The target is a PadR family transcriptional regulator from the Terrabacteria group, a DNA-binding type of protein, and the chain shown may be only one domain of it: MADARLLLLVSLSDGPKHGYAIQADIESFSATRLGPGTLYGALSSLERDGLIQALPVDQRRRPYQITRIGREQLRQQLDELERIRQRVTSAVT
The binder is a helical miniprotein of 85 residues, and this is its starting sequence: GAREQTERVFRVFVRGRALVEELYRRPSPEGIREVRRLQRRLAREVAELERIGAAAGTAEAEELVAKAFDFEDMVDHFVHQYLNQ

This is the structural model for those sequences.
Amino acid sequence: MADARLLLLVSLSDGPKHGYAIQADIESFSATRLGPGTLYGALSSLERDGLIQALPVDQRRRPYQITRIGREQLRQQLDELERIRQRVTSAVT
Amino acid sequence: GAREQTERVFRVFVRGRALVEELYRRPSPEGIREVRRLQRRLAREVAELERIGAAAGTAEAEELVAKAFDFEDMVDHFVHQYLNQ
């Protein structure tokens, strides 16, 4: 299963979101409900690595935005997962 | 002062994170009551931080307040889903 960092990058790929919005989005597309500690731990980790950045507070919430480096990392990880999927799909069919 | 109140908000928030993660793992009416009590405590401590003018006084305090509002949203959403299945 994809780890929290990957799920966060996927969620942020279509625009900035604050913490709750990210949690809700991830639950919607992956059926995974990240706990707040896991969520903020992963956000801090991604920010430290330069894959996302915090935006100014908006309506008392802190939005995060994926960076150019973050998008490249996401694309590389998705390409890797697609290669894995193709290996399994080809073997089954 | 401002530092002590920020630390108080932080301690309540950290406890709240742990309670919500446990509630997600093992949902229960008692767990909801406990998280709701904590949520009310957190709201009061944030309100005090705002009353003394400290909520935007440092980047740390501003971040903590924003996380507290996210936490409130997460709790409200979970409880609504639990009560409606």

The site on the target combines helical residues (G19, Y20, Q23, E27 and the run from P36 to Y40) with loop residues (H18, R33, L34, G35, V57, R60, R61 and R62). Two features stand out: a patch around Y20, P36 and Y40 that offers greasy and aromatic surface, and a set of arginines that makes the rim strongly positive. The binder meets this site mostly with its first and third helices, while E50 on the second reaches R60. Everything below, structures and binding changes alike, is computed by a model rather than measured. Each variant is built on the incumbent, the best design so far, and replaces it only if it is predicted to bind better.

Note on E to L at position 21 with A to V at position 66: predicted binding goes down sharply. In the incumbent, the binder's E21, on helix 1, packs on the target's G35 and hydrogen-bonds to the backbone of G37 and T38. A66, on helix 3, packs on R61. The model gives no reliable placement for the variant, so its new contacts can't be read. Leucine can't make E21's hydrogen bonds, which may be part of the problem, but the two mutations aren't separated.

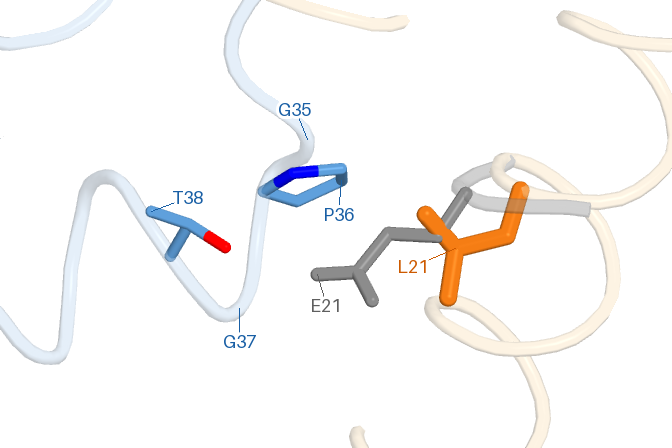
E to L at position 21 beside the target's G35, P36, G37 and T38, with the old side chain in gray, the new one in orange and the target's residues in blue. Dashes in these pictures mark polar contacts in a single prediction; the text counts only contacts that most of the models share.

E to K at position 50, E to D at 62 and F to H at 69 are together likely, relative to the incumbent, strongly detrimental to binding the target. E50 forms a salt bridge with the target's R60, E62 forms one with R62 and packs on V57, and F69 packs on R60 and R61. The variant's interface isn't predicted with confidence. Lysine at 50 puts positive charge where a partner for R60 used to be, a plausible cost, though the blame can't be divided among three mutations.

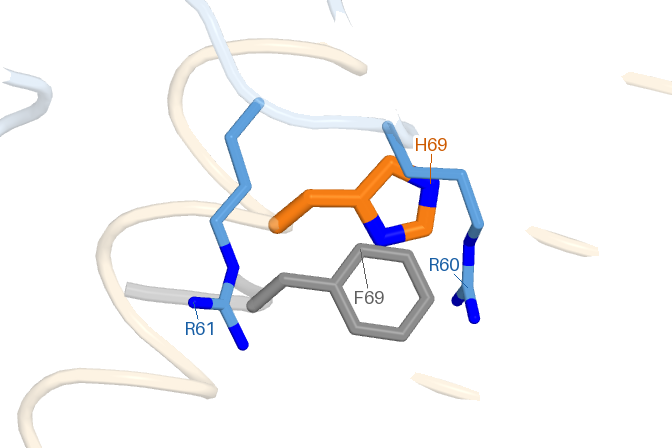
F to H at position 69, shown with the target's R60 and R61.

Summary for E to Y at position 62 with F to Y at position 78: a large predicted setback. Both residues are on helix 3. E62 pairs with R62 and touches V57, while F78 packs on R33. Tyrosine at 62 has no negative charge to offer R62, which probably hurts. At 78 the ring is kept and only a hydroxyl is added, and nothing in the contacts shows whether that matters, because the variant has no trustworthy pose.

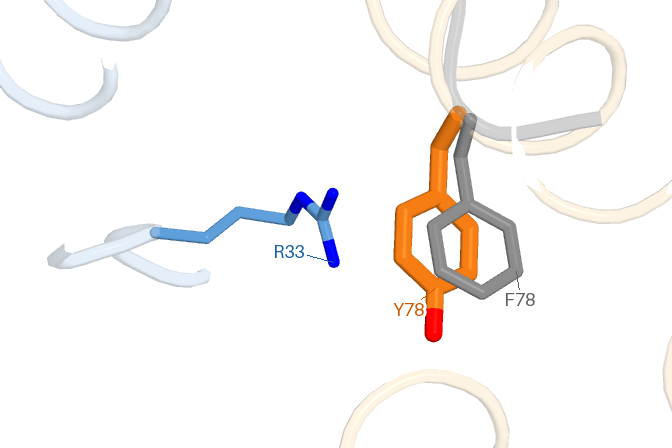
F to Y at position 78 near the target's R33, with the variant laid onto the earlier design's pose.

The short version for A to D at position 66 with D to W at position 70: likely much worse binding. D70 is one of the busiest residues on the binder. It hydrogen-bonds to the target's H18 and Y40 and to the backbone of G19 and Y20, and it packs on G19, Y20 and Y40. Tryptophan is far larger and has no negative charge, so it likely can't stand in for that compact aspartate. The new D66 sits near R61, where a negative charge might look welcome, yet the pair still fares badly, and the contacts don't say why.

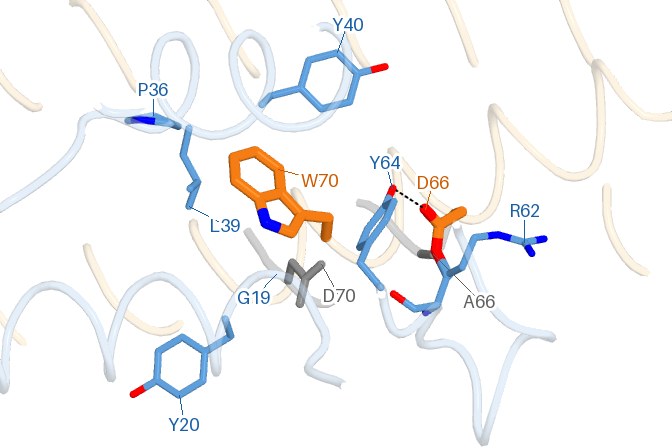
D to W at position 70 and A to D at position 66, shown with the target's G19, Y20, P36, L39, Y40, R62 and Y64.

Here Y to S at position 24, made together with E to Y at position 63, lowers predicted binding by a wide margin. Y24, on helix 1, hydrogen-bonds to the target's Q23 and packs on R33, L34 and G35. E63 forms a salt bridge with R62 and hydrogen-bonds to Y64. Serine keeps a hydroxyl but loses the whole aromatic ring, so much of the packing surface probably goes with it. Tyrosine at 63 also gives up a negative charge, and the result belongs to the pair.

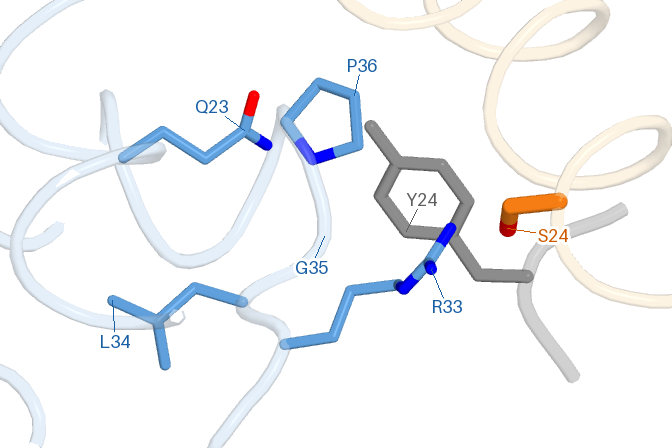
Y to S at position 24 among the target's Q23, R33, L34, G35 and P36.

Note on R to A at position 26 with M to E at position 74: predicted binding goes down, and by a lot. R26 lies in a loop and has no steady contact with the target. M74, on helix 3, packs on Y20, Q23 and P36. Glutamate puts a charge into that largely nonpolar contact, and this is the likelier source of the loss, although R26 changes too and isn't tested alone.

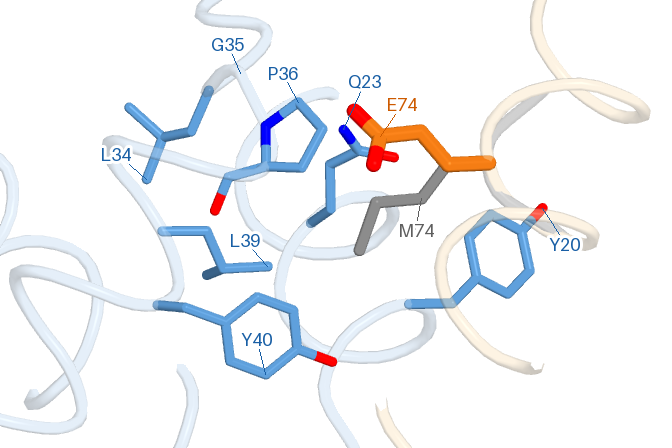
M to E at position 74 with the target's Y20, Q23, L34, G35, P36, L39 and Y40, the variant being laid onto the earlier design's pose.

E to N at position 21, D to Y at 70 and D to W at 73 are together likely, relative to the incumbent, highly detrimental to binding the target. E21 and D70 have the roles described above. D73 packs on the target's Y20 and forms a salt bridge with R61. All three mutations remove a negative charge from a binder that faces a positive rim, which probably counts against the set. No dependable pose shows which one costs most.

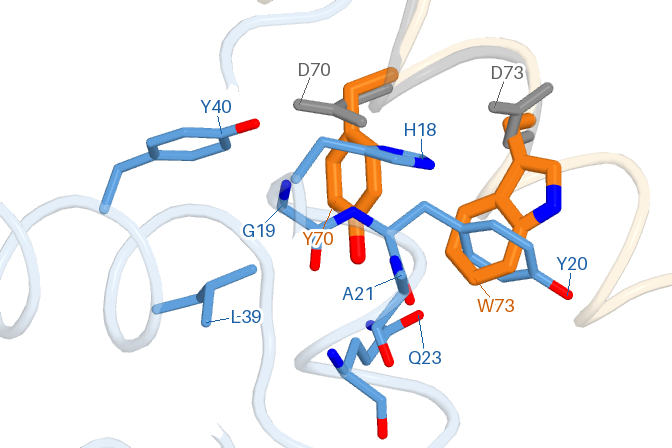
D to Y at position 70 and D to W at position 73 with the target's H18, G19, Y20, A21, Q23, L39 and Y40, the variant being laid onto the earlier design's pose.

Summary for T to S at position 58 with E to D at position 63: a predicted improvement. Residue 58 is in a loop and has no steady contact with the target before or after. At 63, the shorter aspartate keeps the salt bridge with R62 but drops the hydrogen bond to Y64. Keeping the charge fits the good result, but the contacts don't explain the gain itself. S58 and D63 both carry forward into the new incumbent.

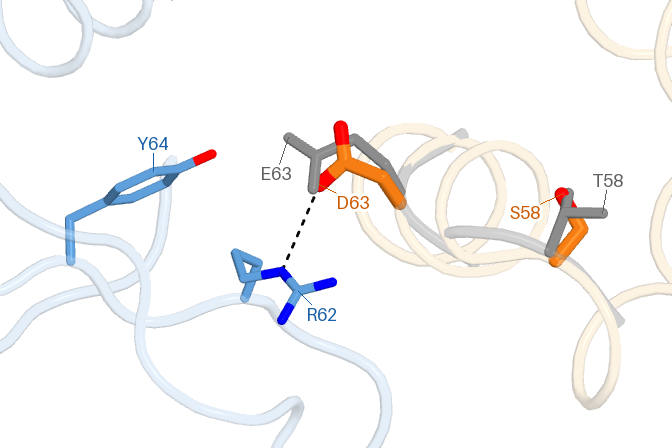
E to D at position 63 and T to S at position 58, shown with the target's R62 and Y64.

The short version for D to E at position 63 with D to P at position 73: likely far worse binding. The first mutation simply restores the glutamate of the starting design, which held its salt bridge with R62 there. The second replaces D73, with its packing on Y20 and its salt bridge to R61. Proline is a poor fit within a helix and carries no charge, so it is the stronger suspect, though the variant has no firm pose to confirm this.

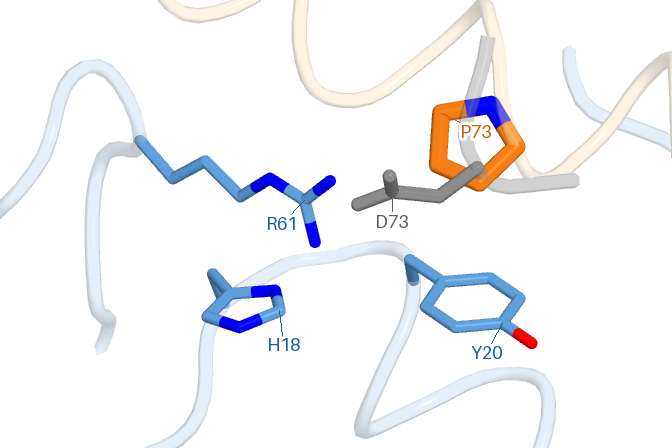
D to P at position 73 near the target's H18, Y20 and R61.

Here Y to E at position 24, paired with D to I at position 73, lowers predicted binding severely. Glutamate brings a negative charge close to R33, which might sound attractive, but it lacks the ring that packs on R33, L34 and G35. Isoleucine at 73 can't form the salt bridge with R61. Either loss could matter, and the model offers no clear interface to choose between them.

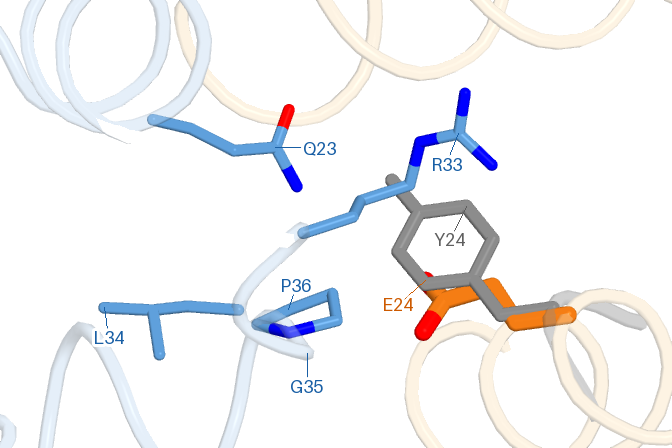
Y to E at position 24 with the target's Q23, R33, L34, G35 and P36, the variant being laid onto the earlier design's pose.

Note on Y to L at position 24, E to Q at 62 and K to G at 67: predicted binding goes down steeply. Leucine is greasy but has neither a ring nor a hydroxyl, so it can't keep the hydrogen bond to Q23. Glutamine resembles E62 in size but is uncharged, which rules out the salt bridge with R62. Glycine removes the side chain that K67 packs on Y40. These are three plausible costs in one variant with no reliable pose, so none can be singled out.

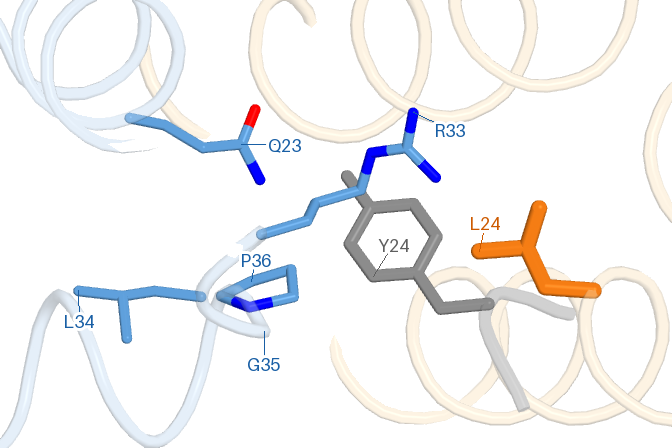
Y to L at position 24 with the target's Q23, R33, L34, G35 and P36, the variant being laid onto the earlier design's pose.

R to V at position 17 with V to L at position 20 is likely, relative to the incumbent, beneficial for binding the target. Both residues are on helix 1 and face P36. V17 still packs on that proline, while L20 only grazes it, and the neighboring E21 now packs on it as well. A nonpolar side chain in place of arginine suits a proline surface, which may help, but the two mutations aren't tested apart. V17 and L20 both stay in the new incumbent.

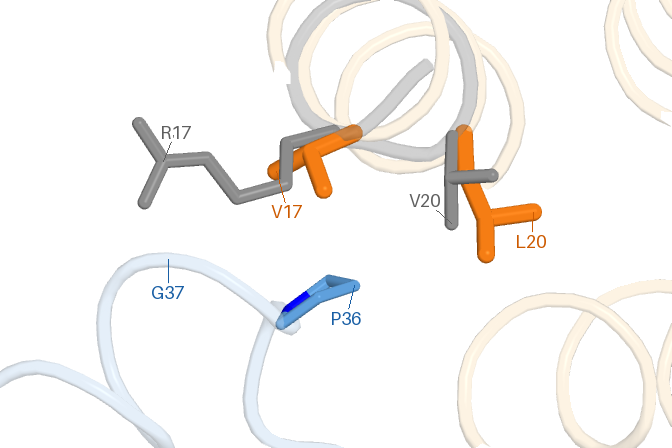
R to V at position 17 and V to L at position 20 beside the target's P36 and G37.

Summary for E to Y at position 62, D to E at 73 and H to V at 77: a predicted setback. This time the contacts can be read. Y62 loses the salt bridge with R62 and has only slight contact with V57. E73 keeps its packing on Y20 and its salt bridge with R61, and gains a hydrogen bond to H18, while D70 loses its own bond to H18. V77 still packs on Y20 but no longer hydrogen-bonds to it. The lost polar contacts at 62 and 77 probably outweigh what E73 and a new A66 contact with R62 add.

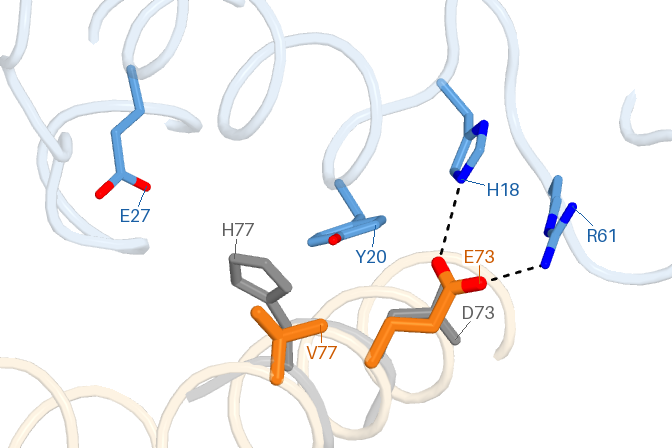
D to E at position 73 and H to V at position 77 with the target's H18, Y20, E27 and R61.

The short version for A to P at position 55, F to V at 69 and F to L at 71: likely better binding. Residue 55 is in a loop and touches nothing steadily in either version. V69 keeps the packing on R60 and R61 with a smaller side chain. L71 packs on P36, where F71 had no steady contact, and this new nonpolar contact may contribute. D70 loses its hydrogen bond to H18, evidently a tolerable cost in the model. P55, V69 and L71 are all carried forward.

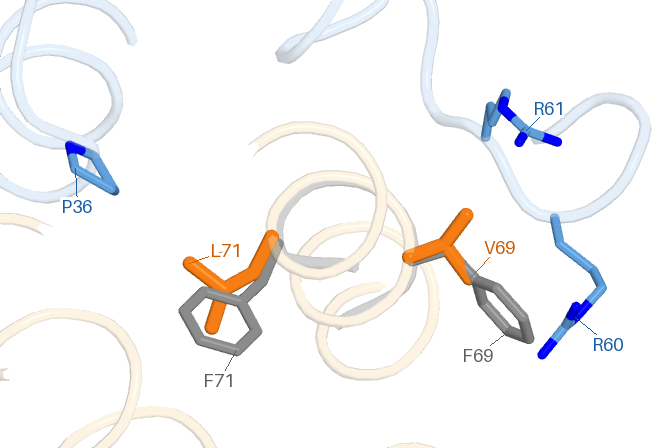
F to V at position 69 and F to L at position 71 with the target's P36, R60 and R61.

Here L to W at position 20, combined with Q to R at position 81, lowers predicted binding. W20 reaches more of the target than L20 did, packing on R33 and G35 as well as P36. However, E21 loses its packing on G35 and P36, and Y24 loses its hydrogen bond to Q23. R81 gains a salt bridge with E27 but gives up Q81's hydrogen bond to R33 and places like charge near that arginine. The bulky tryptophan may be crowding its neighbors on helix 1.

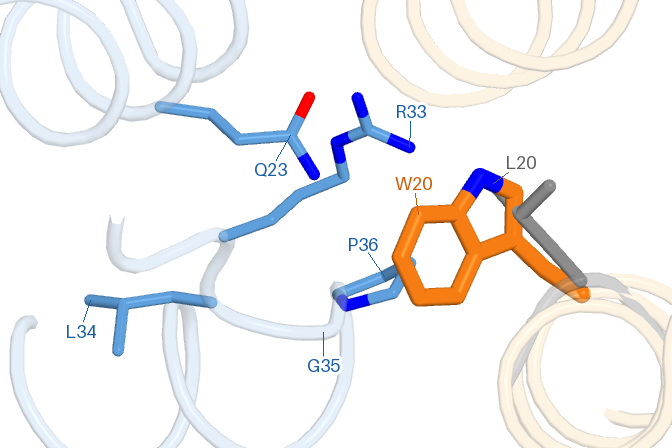
L to W at position 20 with the target's Q23, R33, L34, G35 and P36.

Note on D to I at position 63, D to N at 70 and L to M at 71: predicted binding goes down drastically. Isoleucine can't form the salt bridge with R62. Asparagine is nearly the same size as D70 but uncharged, at a position that hydrogen-bonds to Y40 and to the backbone of G19 and Y20. Methionine is still nonpolar, so it looks the mildest of the three. The loss of two negative charges is a reasonable suspect, but no confident pose backs it up.

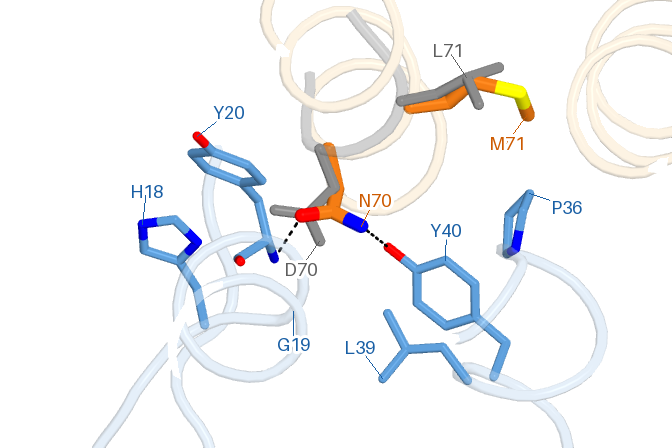
D to N at position 70 and L to M at position 71 with the target's H18, G19, Y20, P36, L39 and Y40.

The incumbent after A to P at 55, F to V at 69 and F to L at 71 is therefore the best design overall, and it is predicted to bind far better than the starting one: GAREQTERVFRVFVRGVALLEELYRRPSPEGIREVRRLQRRLAREVAELERIGAPAGSAEAEDLVAKAVDLEDMVDHFVHQYLNQ

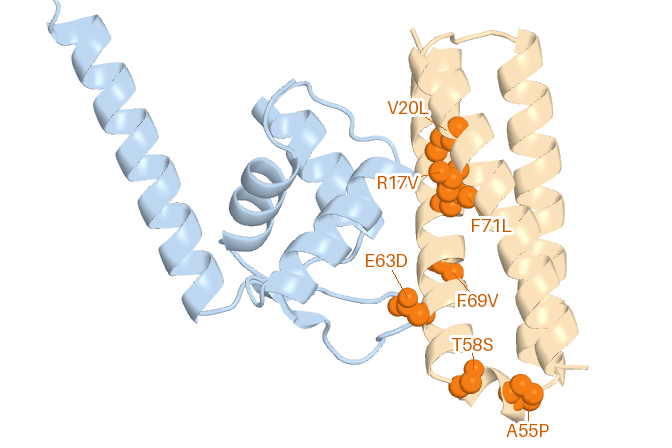
The whole final complex, with the target in pale blue, the binder in pale orange and the side chains that differ from the start as orange spheres.

What does this target want from a binder? The predictions favor negative charge facing the arginines: E50 toward R60, E62 and D63 toward R62, and D73 toward R61. At 63 either acid gives a confident interface, and the better variant has aspartate. At 62 every replacement tried sits in a losing variant, including the shorter acid, so glutamate is the safer choice.

D70 needs to stay a compact acid. Tryptophan, tyrosine and asparagine all appear in variants that fall far behind, though never alone. Position 24 favors tyrosine, with both its ring and its hydroxyl, since serine, glutamate and leucine each appear in heavy losses. E21 also looks worth keeping for its hydrogen bonding to the target's backbone.

Around P36, the predictions favor modest nonpolar side chains: valine at 17, leucine at 20 and 71, and methionine at 74. Beside them, H77 both packs on Y20 and hydrogen-bonds to it. At 69, valine is enough to pack against R60 and R61.

The things to avoid are positive charge facing the arginines, a charged residue in the place of M74, proline at 73 and an oversized ring at 20. Most of these lessons come from mutations made together, so they are best held as well-supported suspicions and tested one position at a time.